The target was a minor tail protein, possibly a single domain of it. The site lay mostly on beta strands, taking in a stretch in the first half of the chain, a short loop within that stretch, and strand residues from the second half.

Target sequence: MAEGWTKDPGAKLDYHFDWIRWLEAGESITTSTFEVTAGLTVENTENVATNTTVWLSGGQRGQAYTITNRVVTSAGRIDERSAILRVRDR

The binder was a nanobody (VHH), which started as: QVQLQESGGGLVQAGGSLRLSCATSTHLYNLAAVAWFRQAPGKEREFVAVLRLLLDKTDYANSVKNRFTISRDNAKNTVYLQMNSLKPEDTAVYYCAAAQAVTVADNPESYNNWGQGTQVTVSS

Here is the predicted structure of the unmutated complex.
């Protein structure tokens, strides 16, 4: 599977980053931040246990957007991941 | 809640310089963006400059490009706005703003944390 997300233009959906394989035992996410390419709307964000979540709406059909998530952990570790979201039918 | 405190405003002659500071109550790695906006009497709050912390990129309003520089000091949890070649048109209350998620960085509605503002007055 390519590392990519999709949504319909009119959809508002949640997208997740799963950090469990990167986190150490007993380590938790304390802070999560997001950078999202202009054209999408960030509706909400959350982090629960080992996952971070961003809710996204908008975007133009046929366009791709980069979502970057940075986390800071209970152990002071910091890392970033990115995903590509393509807006298309289905 | 992130708290922001601006300082460094004041009265300056046209052509002069000021440096504004925005002290944050959190480490800058906990933020996606820190931006400066300004508001003159009777006008809407307008974008001045932004530091996009995940991208490590800066951007500026056209009216201040090449005169203003945004920078940071991570050790002090502080973002700066260096304002050179000041003009009377730059007179305004300058606000620091921060967000934990950002997409449209020049829109005030993208920011959920604001300072109280610092007055900058540029005389002819």
């Amino acid at each position: 599977m390519a590392e990519g997300w999709t949504k319909d233009p009119g959809a508002k959906l949640d997208y997740h980053f799963d950090w469990i394989r990167w986190l150490e035992a007993g380590e938790s996410i304390t802070t999560s931040t997001f950078e999202v390419t202009a054209g999408l709307t960030v509706e909400n964000t959350e982090n629960v246990a080992t996952n971070t979540t961003v809710w996204l709406s908008g975007g133009q059909r046929g366009q791709a957007y980069t979502i970057t998530n940075r986390v800071v952990t209970s152990a002071g570790r910091i890392d970033e991941r990115s995903a590509i979201l393509r807006v298309r039918d289905r | 809640q992130v708290q922001l405190q601006e300082s460094g405003g004041g009265l300056v002659q046209a052509g002069g310089s000021l440096r504004l500071s925005c002290a944050t109550s959190t480490h800058l790695y906990n933020l996606a963006a820190v931006a400066w906006f300004r508001q003159a009497p009777g006008k809407e709050r307008e974008f001045v400059a932004v530091l996009r912390l995940l991208l490590d990129k800066t951007d500026y309003a056209n009216s201040v490009k090449n005169r203003f520089t945004i920078s940071r000091d991570n050790a002090k949890n502080t973002v700066y706005l260096q304002m050179n070649s000041l003009k009377p048109e730059d007179t305004a209350v300058y606000y620091c703003a921060a967000a934990q998620a950002v997409t449209v960085a020049d829109n005030p509605e993208s920011y959920n944390n604001w300072g109280q503002g610092t007055q900058v007055t540029v005389s002819s």

Numbering runs sequentially along each chain and follows no antibody scheme. Every structure and outcome here reflects a computed view of the interface, and none was measured in a laboratory.

In the starting design, Y29 of the binder's CDR1 lay against target R70 and I78, and its neighbour N30 hydrogen-bonded to target T31. In CDR2, R52 formed a salt bridge with target E35, while the CDR3 backbone paired with that of target F34 and V36. Each variant was made from the best design so far, called the baseline, and compared with it.

The first variant changed L to D at position 31 and L to I at position 54, and predicted affinity decreased sharply. Binder L31 in CDR1 had only grazed target T33, whereas L54 in CDR2 had rested on target T33, F34, E35, T68 and R70. The variant could not be placed reliably on the target. Burying a charged aspartate may have been costly, but its effect could not be separated from the change of shape at 54.

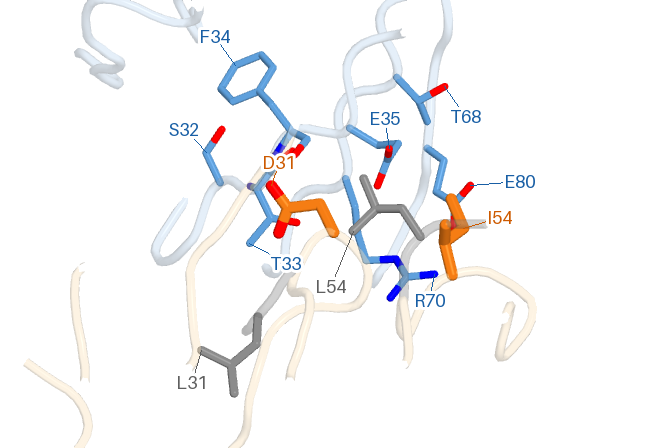
L to D at position 31 and L to I at position 54, overlaid on the baseline pose near target T33, E35 and R70, with old side chains gray, new ones orange and target residues blue. Here and below, any dashes link polar atoms that lie close in one sampled model; the text follows the consensus of the predictions, so the two can differ.

Replacing Y with V at position 29 and V with I at position 102 increased predicted affinity. Where the tyrosine had leaned on target R70 and I78, the smaller valine touched target V72, and its backbone hydrogen-bonded to R70. In CDR3, I102 kept the backbone bonds to target F34 and V36 and the packing on E35, while binder A101 gained contact with target F34. The loops may have settled more closely, though neither replacement could be credited alone. Both entered the baseline.

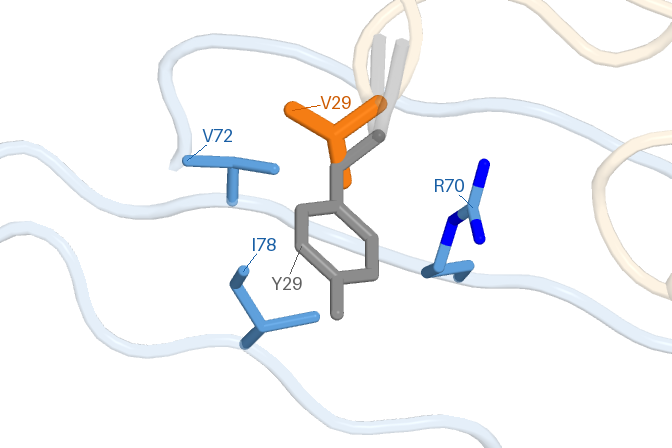
Y to V at position 29, beside target R70, V72 and I78.

With L to F at position 28 and A to H at position 101, predicted affinity decreased greatly. Binder L28 had made no lasting contact, while A101 had sat against target F34. No dependable pose emerged. Histidine may have been too bulky so near the paired backbones, although the phenylalanine could also have disturbed CDR1.

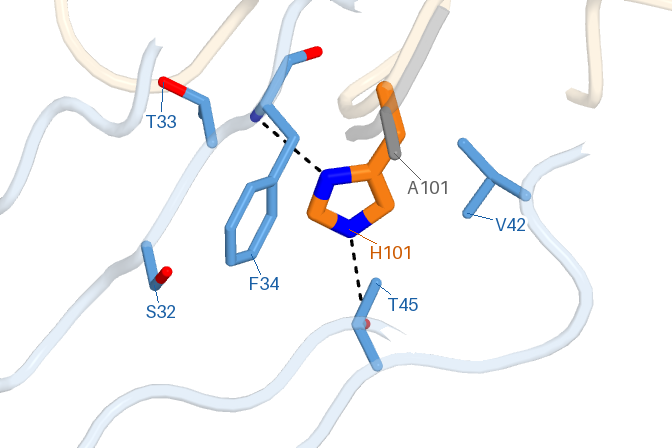
A to H at position 101, near target F34, V42 and T45.

Next came L to I at position 54 and L to K at position 55, which increased predicted affinity. Binder I54 retained the leucine's contacts apart from target T68. Its neighbour K55 gave up the old packing on target E35, lay along T68 and formed a salt bridge with E80. Binder L53 also recovered a backbone hydrogen bond to target R70 present at the start. Lysine plausibly suited this acidic neighbourhood, offering a long stem for packing and a positive tip. Both replacements were kept, and the tolerance of I54 pointed to D31 as the likelier problem in the first variant.

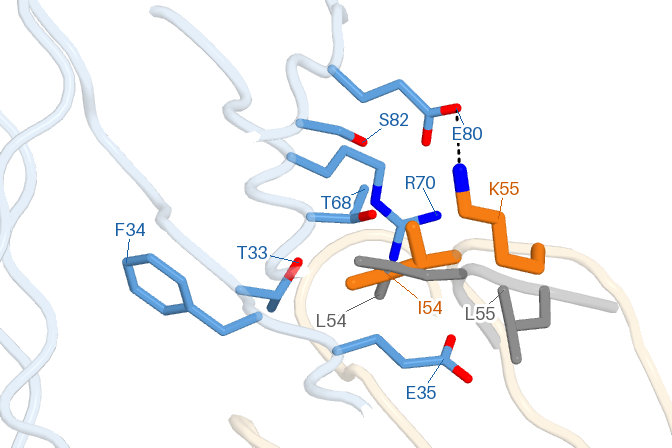
L to I at position 54 and L to K at position 55, among target E35, T68, R70 and E80.

A variant with T to S at position 58 and T to Y at position 103 showed a decrease in predicted affinity. Neither residue at 58, in CDR2, engaged the target steadily. In CDR3, the tyrosine exchanged the threonine's packing on target V36 for contact with T41 and V42. That exchange did not by itself explain the loss, and the baseline stood.

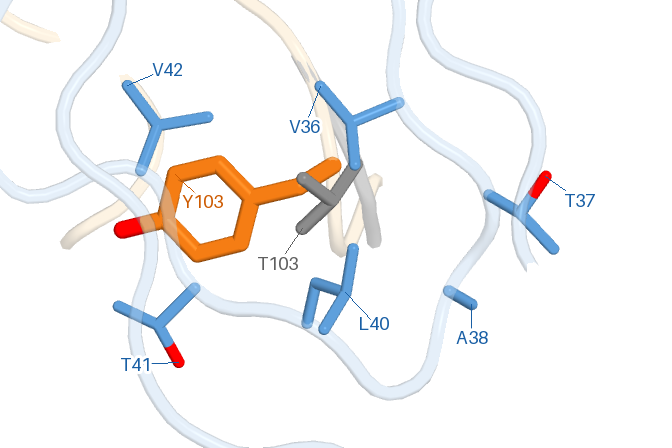
T to Y at position 103, with target V36, L40, T41 and V42.

Changing L to N at position 28 and K to I at position 55 brought a steep decrease in predicted affinity. Binder L28 had merely brushed target R70, but K55 had engaged target T68 and E80. Isoleucine cannot form a salt bridge, which may have contributed, though the modelled complex was too uncertain to show new contacts.

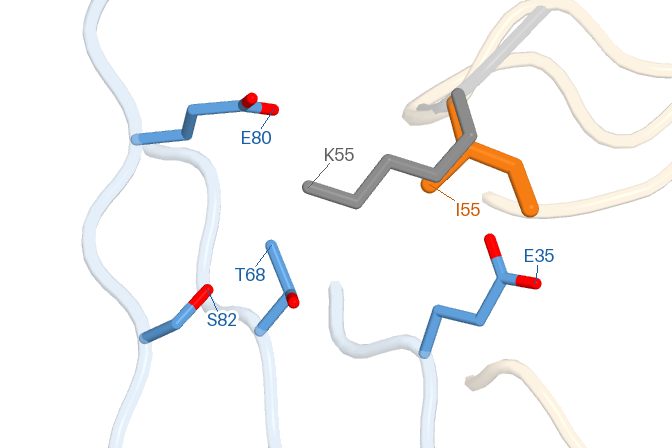
K to I at position 55, overlaid on the baseline pose near target E35, T68 and E80.

Two histidine replacements, I to H at position 54 and I to H at position 102, also decreased predicted affinity greatly. Both isoleucines had packed against target E35, with the one at 54 also covering T33, F34 and R70. There was no trustworthy pose to inspect, but flat, polar rings were probably poor substitutes for aliphatic packing.

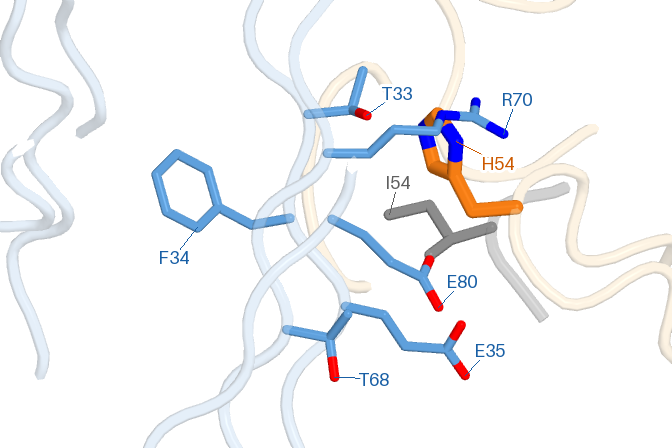
I to H at position 54, overlaid on the baseline pose near target T33, F34, E35 and R70.

The pairing of L to Y at position 31 with A to F at position 101 produced a large decrease in predicted affinity. Binder Y31 preserved the backbone hydrogen bond that L31 made to target R70 in this baseline. Binder A101 had by now been resting on target V42, and phenylalanine reached F34 and T45 as well. Elsewhere, binder V29 lost a contact with target I78. The larger rings may have nudged the loops out of position, so that extra local packing came at a cost to the whole interface.

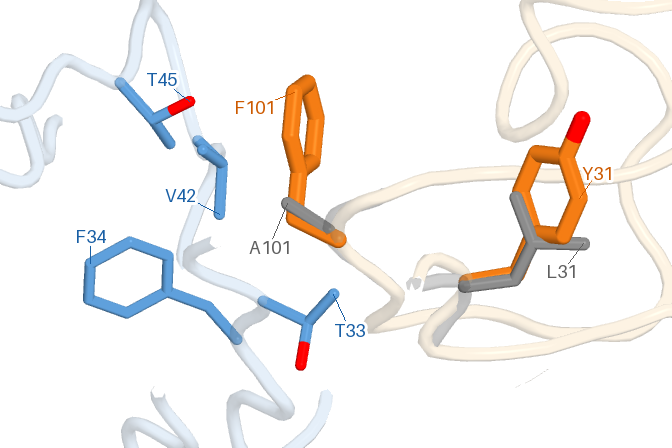
L to Y at position 31 and A to F at position 101, with target T33, F34, V42 and T45.

After L to D at position 53 and Q to L at position 100, predicted affinity decreased markedly. Both original residues had used their backbones, binder L53 bonding to target R70 and binder Q100 to target F34. Such bonds can survive a new side chain in principle, so these contacts did not explain why the variant lacked a reliable placement. Altered loop shape was one possibility.

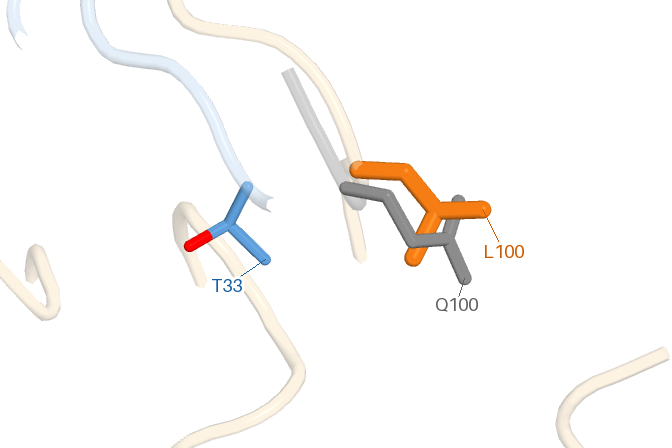
Q to L at position 100, overlaid on the baseline pose beside target T33.

Another variant combined L to V at position 28 with I to S at position 102, and predicted affinity decreased heavily. Binder L28 had been marginal at target R70, whereas I102 had packed on target E35 while its backbone paired with F34 and V36. No credible pose was found. A small polar serine may have given that pairing too little support.

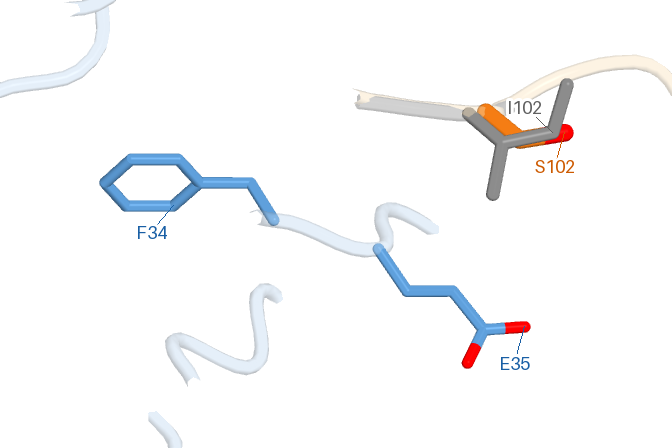
I to S at position 102, beside target F34 and E35.

Combining T to Y at position 103 with V to D at position 104 increased predicted affinity. The tyrosine left target V36 and spread across L40, T41 and V42, while the aspartate surrendered the valine's contact with target A38 and found no steady partner. The same tyrosine had accompanied a decrease when paired with S58, where it did not reach target L40, so the companion replacement evidently mattered. Releasing position 104 toward solvent may have let the ring lie more fully on the surface. Both replacements were carried forward.

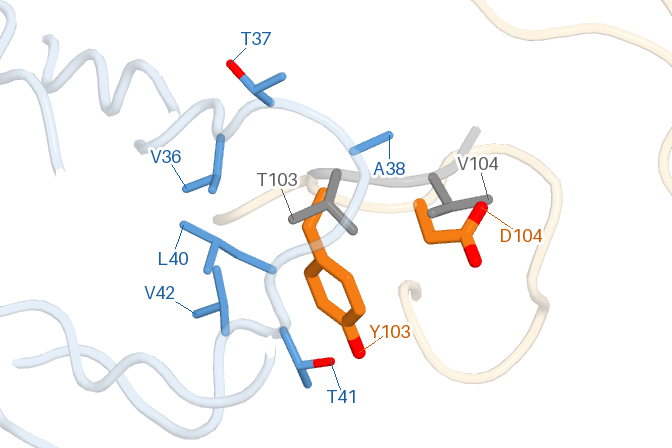
T to Y at position 103 and V to D at position 104, near target A38, L40, T41 and V42.

From this baseline, I to V at position 102 and Y to P at position 103 decreased predicted affinity drastically. The original pair had spanned target F34 to V36 and L40 to V42, and the variant had no well-defined pose. Valine had made the same contacts as isoleucine in the starting design, so proline was the stronger suspect. It removed the aromatic ring and constrained the backbone right beside the paired segment.

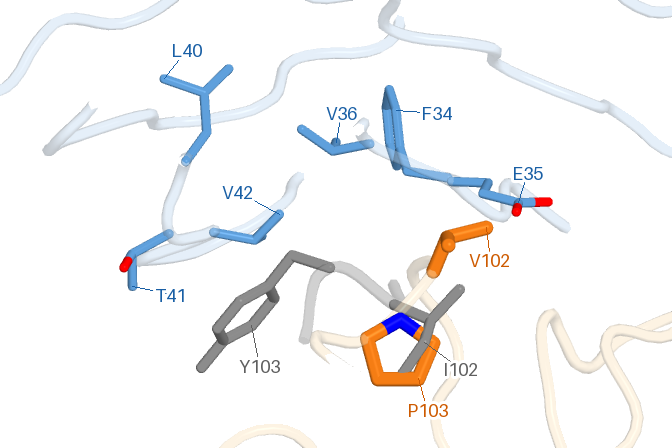
I to V at position 102 and Y to P at position 103, overlaid on the baseline pose near target F34, V36 and V42.

When N to K at position 30 was joined by K to I at position 55, predicted affinity decreased. Binder K30 still touched target T31 but lacked the asparagine's hydrogen bond. In this baseline, binder K55 had hydrogen-bonded to and packed on target T68, without a steady bridge to E80, and isoleucine shifted to target E35. New packing by binder I54 on target T68 and binder Y103 on target V36 apparently did not repay the lost polar contacts.

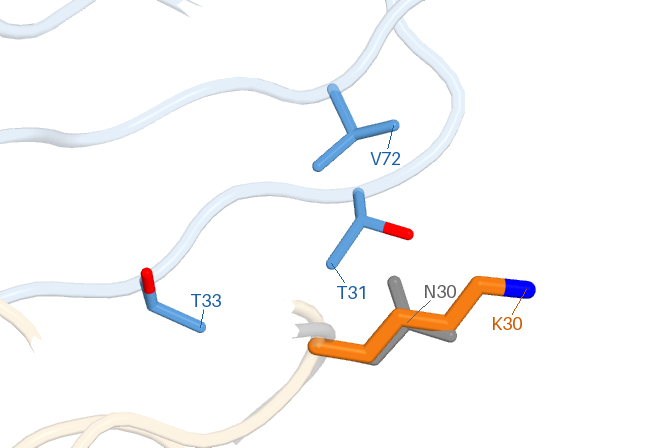
N to K at position 30, with target T31, T33 and V72.

Introducing A to S at position 32 and I to L at position 102 left predicted affinity essentially unchanged. In CDR1, serine traded the alanine's packing on target T33 for a hydrogen bond to the backbone of F34. Binder L102 kept the backbone pairing with target F34 and V36 but lost the packing on E35. The effects may have cancelled or each been small, and neither replacement was adopted.

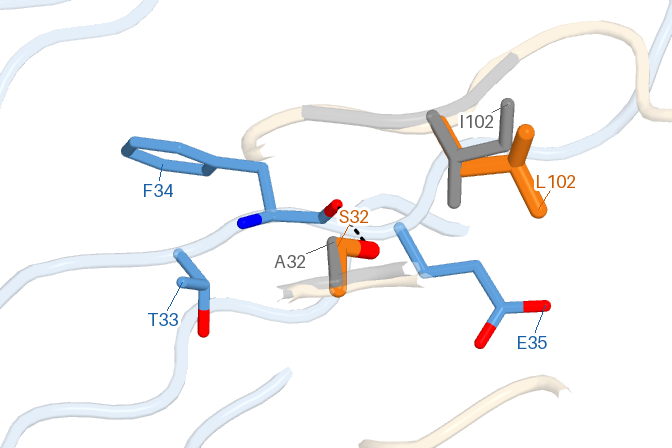
A to S at position 32 and I to L at position 102, beside target T33, F34 and E35.

For I to V at position 54 together with Y to P at position 103, the result was a large decrease in predicted affinity. Valine shortened a side chain that had covered target T33 to E35 and R70, and proline again removed the ring from target L40 to V42. With no reliable pose, and proline already under suspicion, this said little about valine itself.

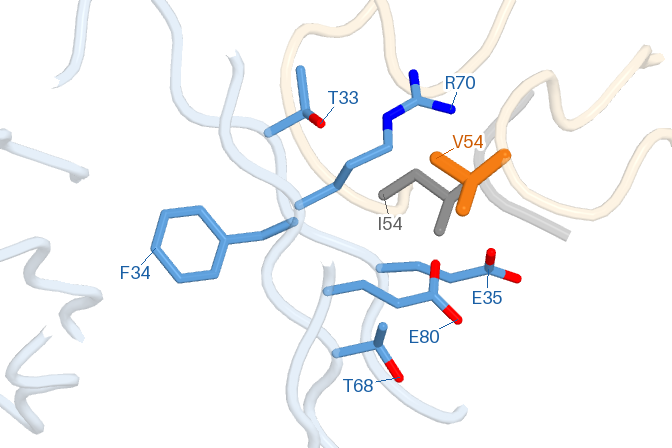
I to V at position 54, overlaid on the baseline pose near target T33, E35 and R70.

The replacements I to S at position 54 and Y to F at position 103 decreased predicted affinity sharply. The binder's placement was again uncertain. Phenylalanine preserved the ring that had lain on target L40 to V42, whereas serine removed most of the nonpolar surface facing target T33 to E35 and R70. Serine seemed the likelier cause, though a role for the tyrosine hydroxyl was not excluded.

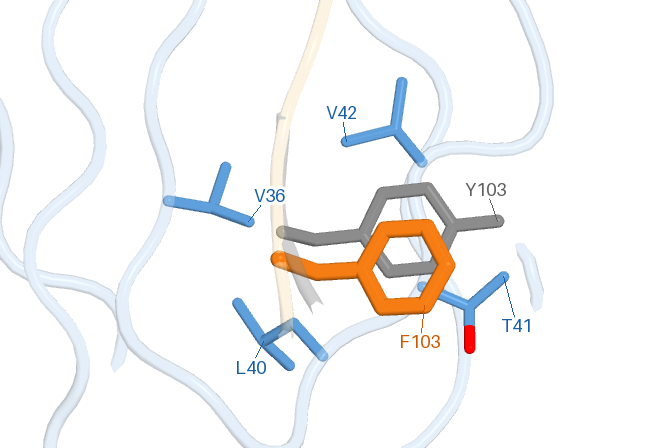
Y to F at position 103, with target V36, L40, T41 and V42.

The best design overall carried V29, I54, K55, I102, Y103 and D104. Its predicted affinity was far higher than that of the starting design, and its interface was modelled with moderate confidence.

Final sequence: QVQLQESGGGLVQAGGSLRLSCATSTHLVNLAAVAWFRQAPGKEREFVAVLRLIKDKTDYANSVKNRFTISRDNAKNTVYLQMNSLKPEDTAVYYCAAAQAIYDADNPESYNNWGQGTQVTVSS

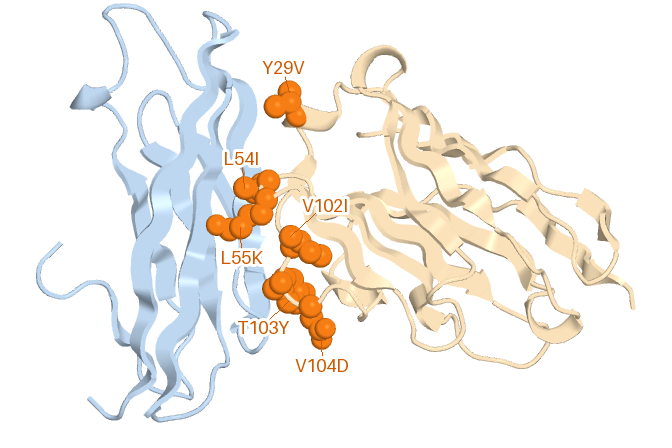
The whole final complex, with the target pale blue, the binder pale orange and side chains that differ from the start as orange spheres.

Because replacements always came in pairs, the preferences at single positions remained inferences. The predictions favored a binder whose CDR3 backbone, at 100 and 102, paired with target F34 and V36. Around that pairing they favored a small residue at 101, an aliphatic one such as isoleucine or leucine at 102, and tyrosine at 103 over target L40 to V42 when accompanied by D104. In CDR2, they favored a branched hydrophobic residue at 54 and lysine at 55 facing target T68 and E80, alongside the unaltered salt bridge from binder R52 to target E35. In CDR1, they favored a compact valine at 29 against target V72 and I78, and asparagine at 30 bonded to target T31. The binder backbone at 29, 31 and 53 held target R70.

The predictions disfavored variants with serine or histidine at binder positions 54 or 102, a ring at 101, proline at 103, aspartate at 31 or 53, or isoleucine at 55. Overall, they favored side chains that fitted around the backbone hydrogen bonds without crowding them.